# Substitutions at the interface of a nanobody and a DUF192 protein

A tryptophan set in a loop was the most distinctive residue of the site examined on the target, a DUF192 domain-containing protein from Candidatus Colwellbacteria. The site also included loop phenylalanines and methionines, together with a helical stretch bearing an alanine and a lysine. All complexes described here were modelled, and the binding outcomes were predicted from them rather than measured.

Target sequence: MKEIELYLKNRRLTVELADTLPRKAKGLMFRKKLESGKGMLFVFKKNQSIPIWMFGMRIPIDIIWINSAKEVVHIERDVEPCTSMHCPIMKSQTPSQYVLEVNAGLSNELGLTINELVSFNLI

Starting nanobody sequence: QVQLVESGGGLVQAGGSLRLSCAASESFSSIVLMGWFRQAPGPEREFVATILIIDGSTYYRNSVKGRFTISRDNAKNTVYLQMNNMKPEDTAVYYCAAIRYEDRGSSRPFHYWGQGTQVTVSS

Computed backbone of the complex, before any changes:
């Protein structure tokens, strides 16, 4: 799995890239934990509506939508695990090109807000 | 439209085994995930097992772990549920379900369902 470094405010993260359709479909599904400082960055070809389905999630997460200018446009905090038939789909009303998933609580710990820049380089 | 056909249901004594099959009308190349759900007396279908088609990753309801095994045959576009050491509480109608790549952004987790196959475990 490809990984890159990403800065969320002053916090360095090492994130796995979900840059293919199968990798995006799997996401963090079935993971029993995310190590501290780890996460997953979903990469899309263009700004678009990106729904995130919570089925198969075994850990709570924060979900952060990021536009093509690498600005945070939406945050869902402390999203609970789900394995039922009726798992929620989370989405941003604002178009995004990336979605970052991290351990629940990190966005609150960092005081992350809308319009903050996220620093990373693909490749 | 994906059509799903379950088979292999029937009557089995407690401690016995059954193998369910679910054949898909489309190539597995268009399918992200397949799963088994069951409905005992009550209003809701409950999750049993899933398999991610691209890499074979599996996830099980806790009460069936170690007794049930989900598997796939990509050449036949078929998933199986091997049910061992069956108990009376496994009695239910078992449904196969699927998610296609096209439907991943949907508000409902599973769009395609089979007709169901009855499984009855006698004492």
């Amino acid at each position: 799995m490809k990984e890159i470094e990403l800065y969320l405010k002053n916090r360095r993260l090492t994130v796995e890239l979900a840059d293919t359709l199968p990798r995006k479909a799997k996401g963090l599904m079935f993971r029993k934990k995310l190590e501290s400082g780890k996460g997953m960055l979903f990469v899309f070809k263009k700004n678009q509506s990106i729904p995130i389905w919570m089925f198969g999630m075994r850990i709570p997460i924060d979900i952060i939508w990021i536009n093509s200018a690498k600005e945070v446009v939406h945050i869902e905090r402390d999203v609970e695990p789900c394995t039922s038939m009726h798992c929620p789909i989370m989405k941003s009303q604002t178009p995004s090109q990336y979605v970052l998933e991290v351990n629940a609580g990190l966005s609150n710990e960092l005081g992350l807000t809308i319009n903050e820049l996220v620093s990373f380089n693909l490749i | 439209q994906v059509q799903l056909v379950e088979s292999g249901g029937g009557l089995v004594q407690a401690g016995g085994s059954l193998r369910l099959s679910c054949a898909a009308s489309e190539s597995f190349s268009s399918i992200v995930l397949m799963g088994w759900f069951r409905q005992a007396p009550g209003p809701e279908r409950e999750f049993v097992a899933t398999i991610l088609i691209i890499d074979g990753s599996t996830y099980y309801r806790n009460s069936v772990k170690g007794r049930f095994t989900i598997s796939r045959d990509n050449a036949k576009n078929t998933v199986y549920l091997q049910m061992n050491n069956m108990k009376p509480e496994d009695t239910a109608v078992y449904y196969c379900a699927a998610i296609r790549y096209e439907d991943r952004g949907s508000s409902r987790p599973f769009h395609y369902w089979g007709q169901g196959t009855q499984v009855t475990v006698s004492s």

Numbering ran sequentially along each chain, not by an antibody scheme. In the starting model, the binder's CDR2 loop met target P22, K26 and F30, CDR1 met A25 and M29, and CDR3 reached W53 and the helix. The binder's framework lay against target F55 and M85. Each trial altered the best design so far, termed the incumbent, and was judged against it.

## Trial 1: Y59→S

Y59→S in CDR2 appeared detrimental to predicted binding. The tyrosine had rested against target F30, R58 and T83, whereas the variant could not be placed reliably. Serine retained a hydroxyl but probably lacked the surface and reach to span those residues. The starting design remained the incumbent.

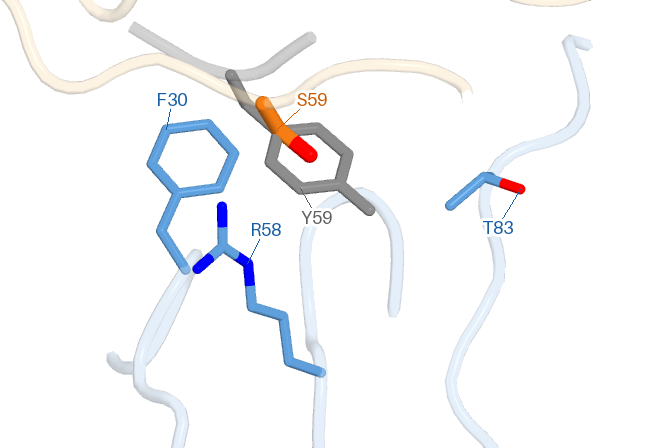
Y59→S beside target F30, R58 and T83, with the old side chain in gray, the new one in orange and target residues in blue. In every panel, a dashed line is a polar contact in that particular model; the text counts only contacts that most of the models share.

## Trial 2: D55→Q, Y59→F and S107→V

The binder was altered by D55→Q and Y59→F in CDR2 and S107→V in CDR3, and its predicted grip was thereby loosened. Binder D55 had formed a salt bridge with target K26, while S107 had only grazed target I89. The variant's position was uncertain. Losing the aspartate's charge or the tyrosine's hydroxyl could have mattered, but the effects were inseparable, and none of the substitutions was kept.

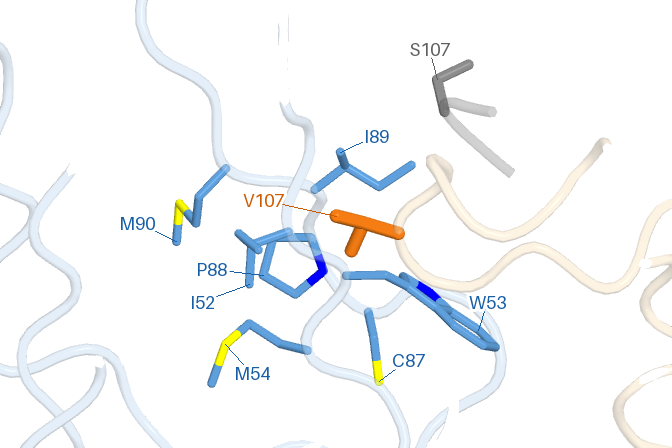
S107→V near target W53, C87 and I89, with the variant superimposed on the earlier design's pose.

## Trial 3: I99→R and S107→K

When the binder took on I99→R and S107→K in CDR3, the result was an improvement in predicted binding. Arginine lay against target W53 as isoleucine had, possibly adding a cation–π attraction, while lysine merely brushed target C87 and I89. Elsewhere, binder L33, F47 and T50 gained contacts with target F55, T83 and F30, respectively, and binder R104 lost its hold on target K24 and A25. Neither substitution could be credited alone, and both entered the incumbent.

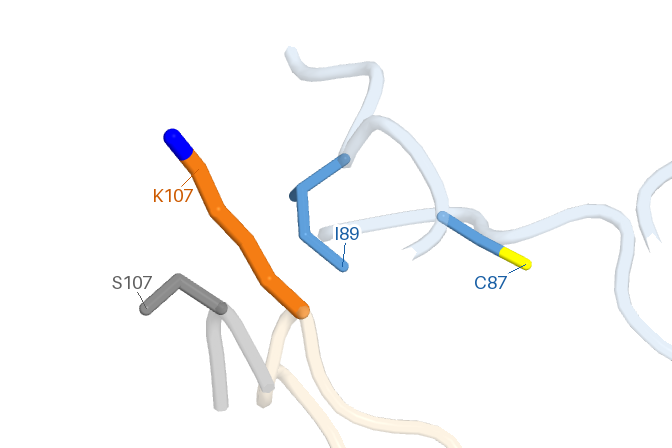
S107→K beside target C87 and I89.

## Trial 4: S57→A, R99→I and K107→I

Under S57→A, R99→I and K107→I, computed binding was far worse. In CDR2, S57 had touched target F30, while in CDR3, R99 had met target W53 and K107 had made only glancing contacts. No dependable complex emerged. The loss of a hydroxyl and two positive charges offered several possible causes, and the incumbent stood.

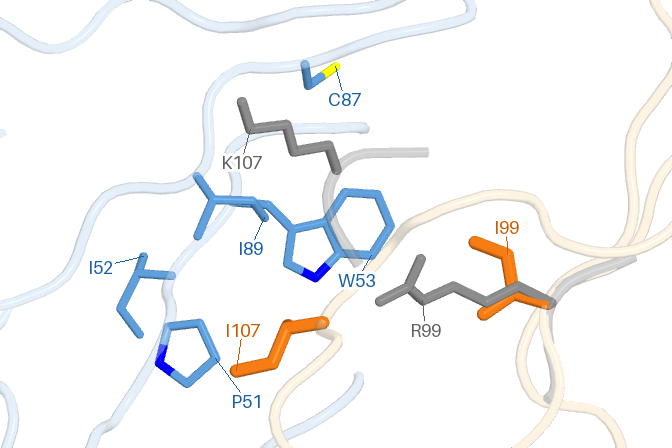
K107→I and R99→I near target P51, W53 and I89, with the variant superimposed on the earlier design's pose.

## Trial 5: L33→Y

With L33→Y in CDR1, the modelled association seemed to deteriorate. Tyrosine preserved the leucine's contacts with target W53 and F55 and added M29, and binder R108 gained a hydrogen bond to target H86. These gains did not explain the decline. A rigid ring with a polar tip may have suited the hydrophobic cluster less well than leucine, which was retained.

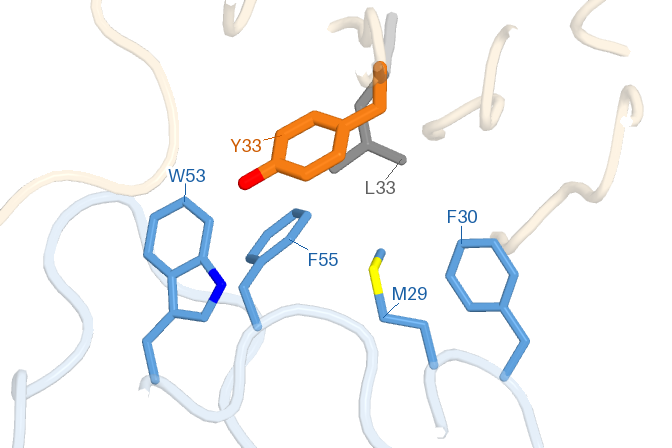
L33→Y among target M29, F30, W53 and F55.

## Trial 6: L52→Y and D55→N

With L52→Y and D55→N in CDR2, the binder was expected to bind far worse. Both original residues had lain against target K26, and the aspartate had also paired with its charge. Asparagine could not supply that salt bridge, a plausible cost shared with trial 2. The variant had no trustworthy placement, however, and the tyrosine may also have contributed. Both substitutions were discarded.

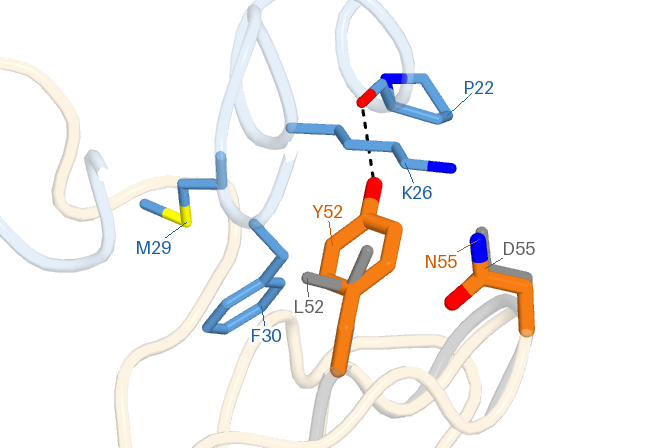
L52→Y and D55→N beside target P22, K26, M29 and F30.

## Trial 7: L52→F, S57→T and F110→H

Together, L52→F, S57→T and F110→H appeared severely detrimental to predicted binding. The original residues had contacted target K26, F30 and F55, respectively, and their replacements could not be located with confidence. Threonine's branch may have crowded CDR2, or the more polar histidine may have weakened an aromatic contact from CDR3. This trial alone could not apportion the loss, and the incumbent was unchanged.

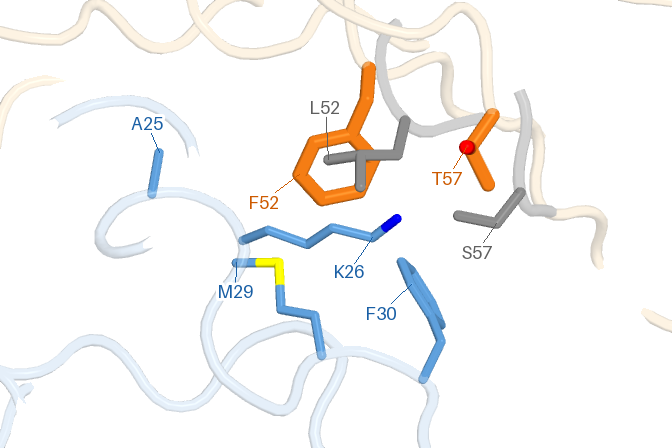
L52→F and S57→T beside target A25, K26, M29 and F30.

## Trial 8: S57→P

The binder was altered by S57→P alone, and its computed grip was greatly loosened. Serine had sat against target F30, but the proline variant yielded no reliable arrangement. Proline removed both the hydroxyl and the backbone amide hydrogen while restricting backbone rotation, so it may have disturbed the shape or hydrogen bonding of CDR2. Serine stayed.

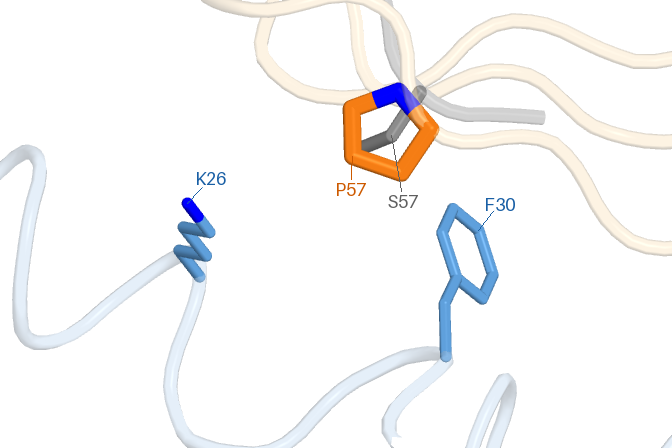
S57→P beside target K26 and F30.

## Trial 9: S57→I, R99→Y and K107→D

When the binder took on S57→I, R99→Y and K107→D, the result was a large loss of predicted binding. Isoleucine only skimmed target K26 and F30, so the larger residue engaged F30 less than serine had. Tyrosine kept the contact with target W53 and added A25, while aspartate remained marginal, near target P51 and I89. Binder F47 and T50 lost their respective contacts with target T83 and F30, suggesting a poorer fit around CDR2. The whole set was rejected.

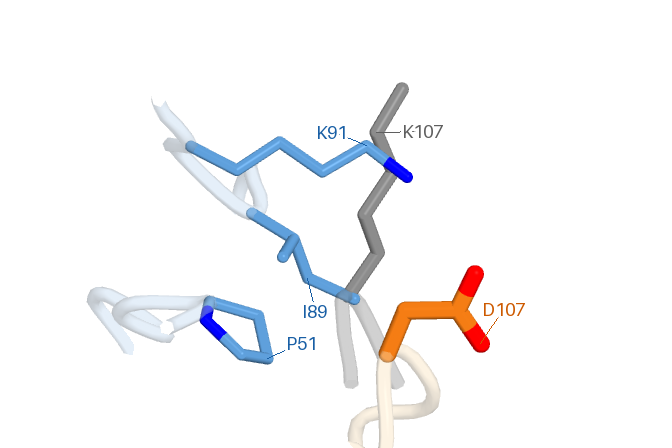
K107→D near target P51, I89 and K91, with the old binder superimposed on the new pose.

## Trial 10: L52→F

Under L52→F, predicted binding was better. Leucine had contacted target K26, whereas phenylalanine covered both A25 and K26, and binder P109 gained a contact with target C87. The flat ring probably offered more nonpolar surface to the alanine's methyl group and the lysine's hydrocarbon stem. F52 joined the incumbent. Its benefit here implied that the loss in trial 7 had arisen from the accompanying substitutions or from the combination.

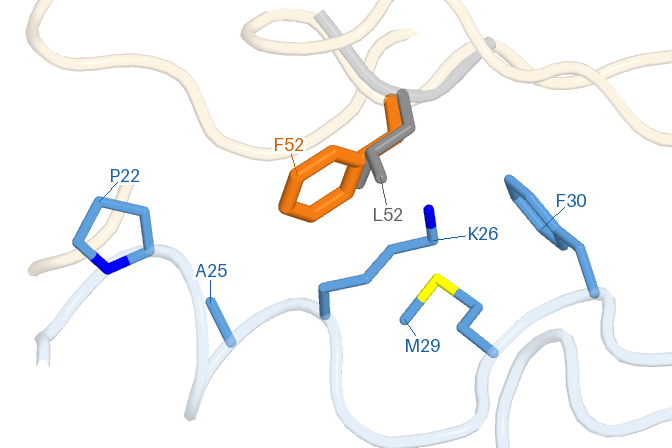
L52→F beside target P22, A25, K26, M29 and F30.

## Trial 11: V32→Y

With V32→Y in CDR1, the modelled association seemed to improve. Both valine and tyrosine rested on target A25, so no new partner accounted for the gain. Because alanine projects so little from a helix, the larger ring may have covered that surface more fully. Y32 was carried forward.

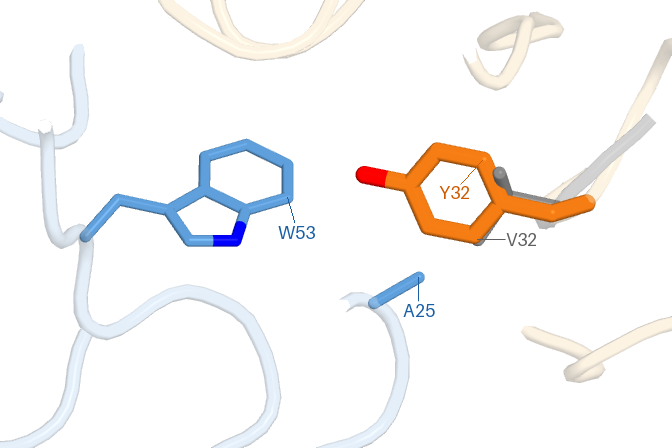
V32→Y beside target A25 and W53.

## Trial 12: R104→I, G105→E and K107→G

With R104→I, G105→E and K107→G in CDR3, the binder was expected to bind better. Binder R104 had by then returned to target A25, and isoleucine kept that contact with a wholly nonpolar side chain. Glutamate formed a hydrogen bond to target Q48, where glycine had only grazed P51. At binder position 107, glycine gave up the lysine's close contact with target I89.

Binder P109 exchanged target M85 and C87 for I89, binder F110 gained target W53, and binder K65 no longer lay near the similarly charged target R58. The new hydrogen bond, a resettled loop and reduced repulsion could each have helped. All three substitutions were adopted, with their individual contributions unresolved.

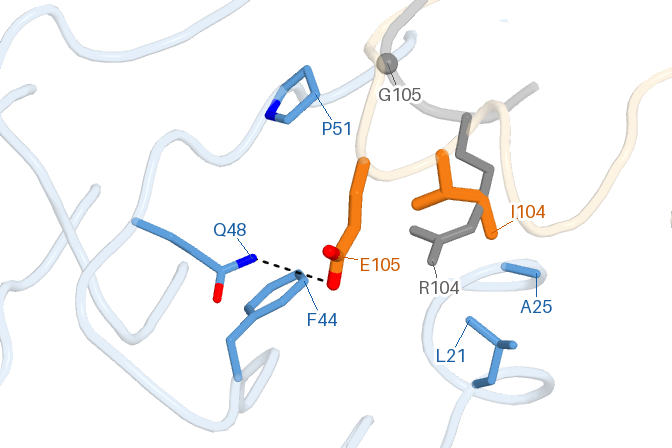
R104→I and G105→E near target L21, A25, F44, Q48 and P51.

## Trial 13: P109→L

P109→L in CDR3 appeared strongly detrimental to computed binding. Proline had nestled against target W53 and I89, and no credible placement was found for the variant. Since leucine was also nonpolar, the position probably depended on proline's compact ring or its restraint of the backbone. The incumbent kept P109.

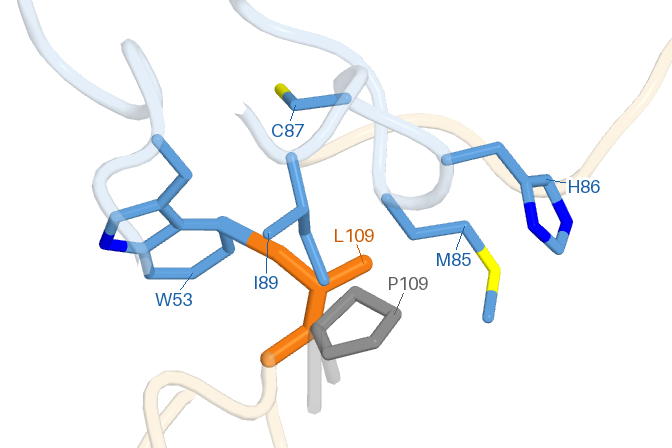
P109→L among target W53, M85, H86, C87 and I89.

## Trial 14: L33→Y, Y59→V and P109→T

The binder was altered in every CDR by L33→Y, Y59→V and P109→T, and its predicted grip was loosened sharply. Leucine had contacted target M29, W53 and F55, tyrosine F30, R58 and T83, and proline W53 and I89. The new complex was too uncertain to interpret. The loss agreed with the earlier single substitutions at these positions, although it could not be assigned to any one. None was retained.

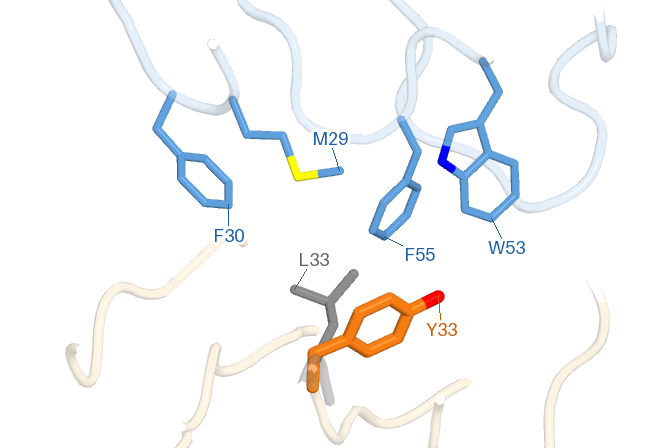
L33→Y beside target M29, F30, W53 and F55.

## Trial 15: S57→R and G107→S

When the binder took on S57→R and G107→S, the result was a large fall in predicted binding. In the incumbent, S57 had hydrogen-bonded to target K26 and touched F30, while G107 had scarcely reached target P51 and I89. The variant lacked a dependable pose. A long cationic side chain beside target K26 could have brought crowding and repulsion, though replacing glycine might also have constrained CDR3. The incumbent stood.

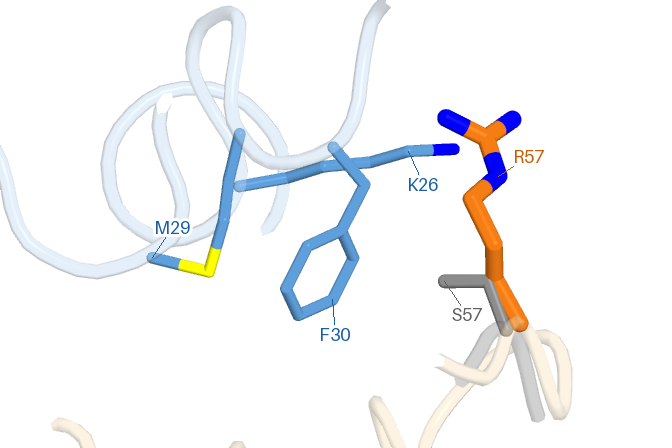
S57→R beside target K26, M29 and F30.

## Trial 16: L33→M

Under L33→M, modelled binding was far worse. Methionine met the same target residues as leucine, namely M29, W53 and F55, but the surroundings shifted. Binder T50, F52 and S57 lost target F55, A25 and F30, respectively, while binder F47 gained target F30 and binder F52 gained target M29 and F30. Leucine's branched shape may have supported the neighbouring contacts in a way the flexible methionine did not. L33 was kept.

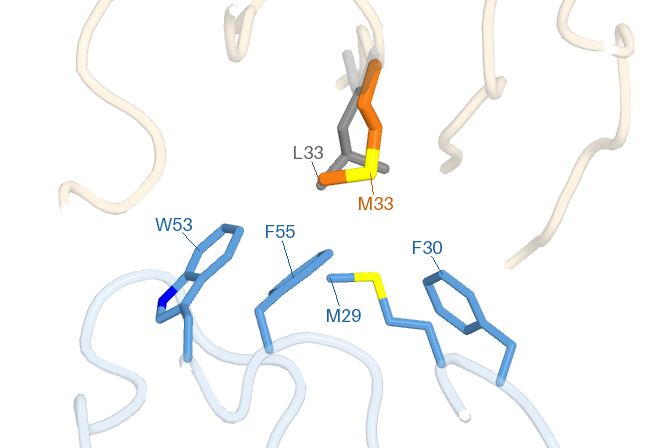
L33→M among target M29, F30, W53 and F55.

## Trial 17: L33→M and F52→W

With L33→M and F52→W, the predicted association seemed to deteriorate greatly. Methionine held target M29 and F55 but lost W53, and tryptophan kept target K26 while exchanging A25 for M29. Binder T50 and S57 parted from target F30, and binder Y101 replaced I54 against target P22. The bulky indole may have displaced CDR2, but L33→M had been very costly alone, so tryptophan's share remained unknown. Neither was adopted.

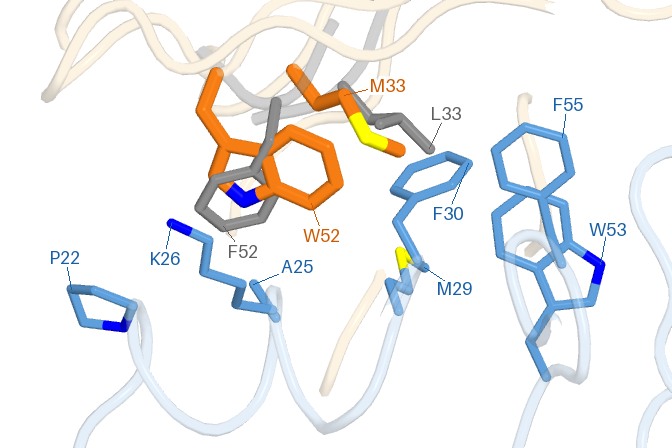
F52→W and L33→M near target P22, A25, K26, M29, F30, W53 and F55.

## The resulting design and the preferences of the site

The best design overall was the incumbent established in trial 12. It carried V32→Y, L52→F, I99→R, R104→I, G105→E and S107→G, the last by way of lysine. It was predicted to bind far better than the starting nanobody, and its interface was modelled with confidence.

Final sequence: QVQLVESGGGLVQAGGSLRLSCAASESFSSIYLMGWFRQAPGPEREFVATIFIIDGSTYYRNSVKGRFTISRDNAKNTVYLQMNNMKPEDTAVYYCAARRYEDIESGRPFHYWGQGTQVTVSS

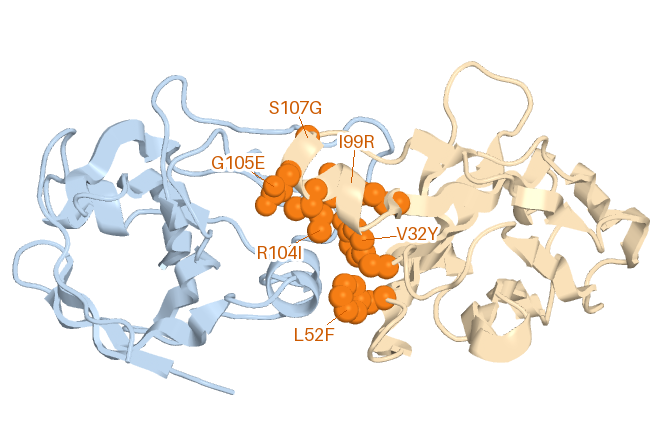
The whole final complex, with the target in pale blue, the binder in pale orange and side chains that differ from the start as orange spheres.

Along the target helix, the predictions favored aromatic cover of A25 and K26, with binder Y32 and F52 each beneficial alone. Target K26 also received a salt bridge from binder D55 and a hydrogen bond from S57. Every variant that neutralized D55 or replaced the small, polar S57 fared worse, although only S57→P was tested in isolation.

On the target loops, the predictions favored particular shapes: leucine at binder position 33 against M29, W53 and F55, proline at 109 against W53 and I89, and tyrosine at 59 across F30, R58 and T83. The binder's aromatic F37, F47, F110 and W113 covered the patch around target F55 and M85, but were never varied singly. In CDR3, the preferred design placed arginine at 99 beside target W53, isoleucine at 104 on A25, glutamate at 105 toward Q48 and glycine at the peripheral position 107, each supported only as part of a group.

The changes to avoid, by these predictions, were removing the binder's negative charge beside target K26, enlarging or stiffening binder position 57, shrinking Y59, and treating other hydrophobic residues as interchangeable with L33 or P109.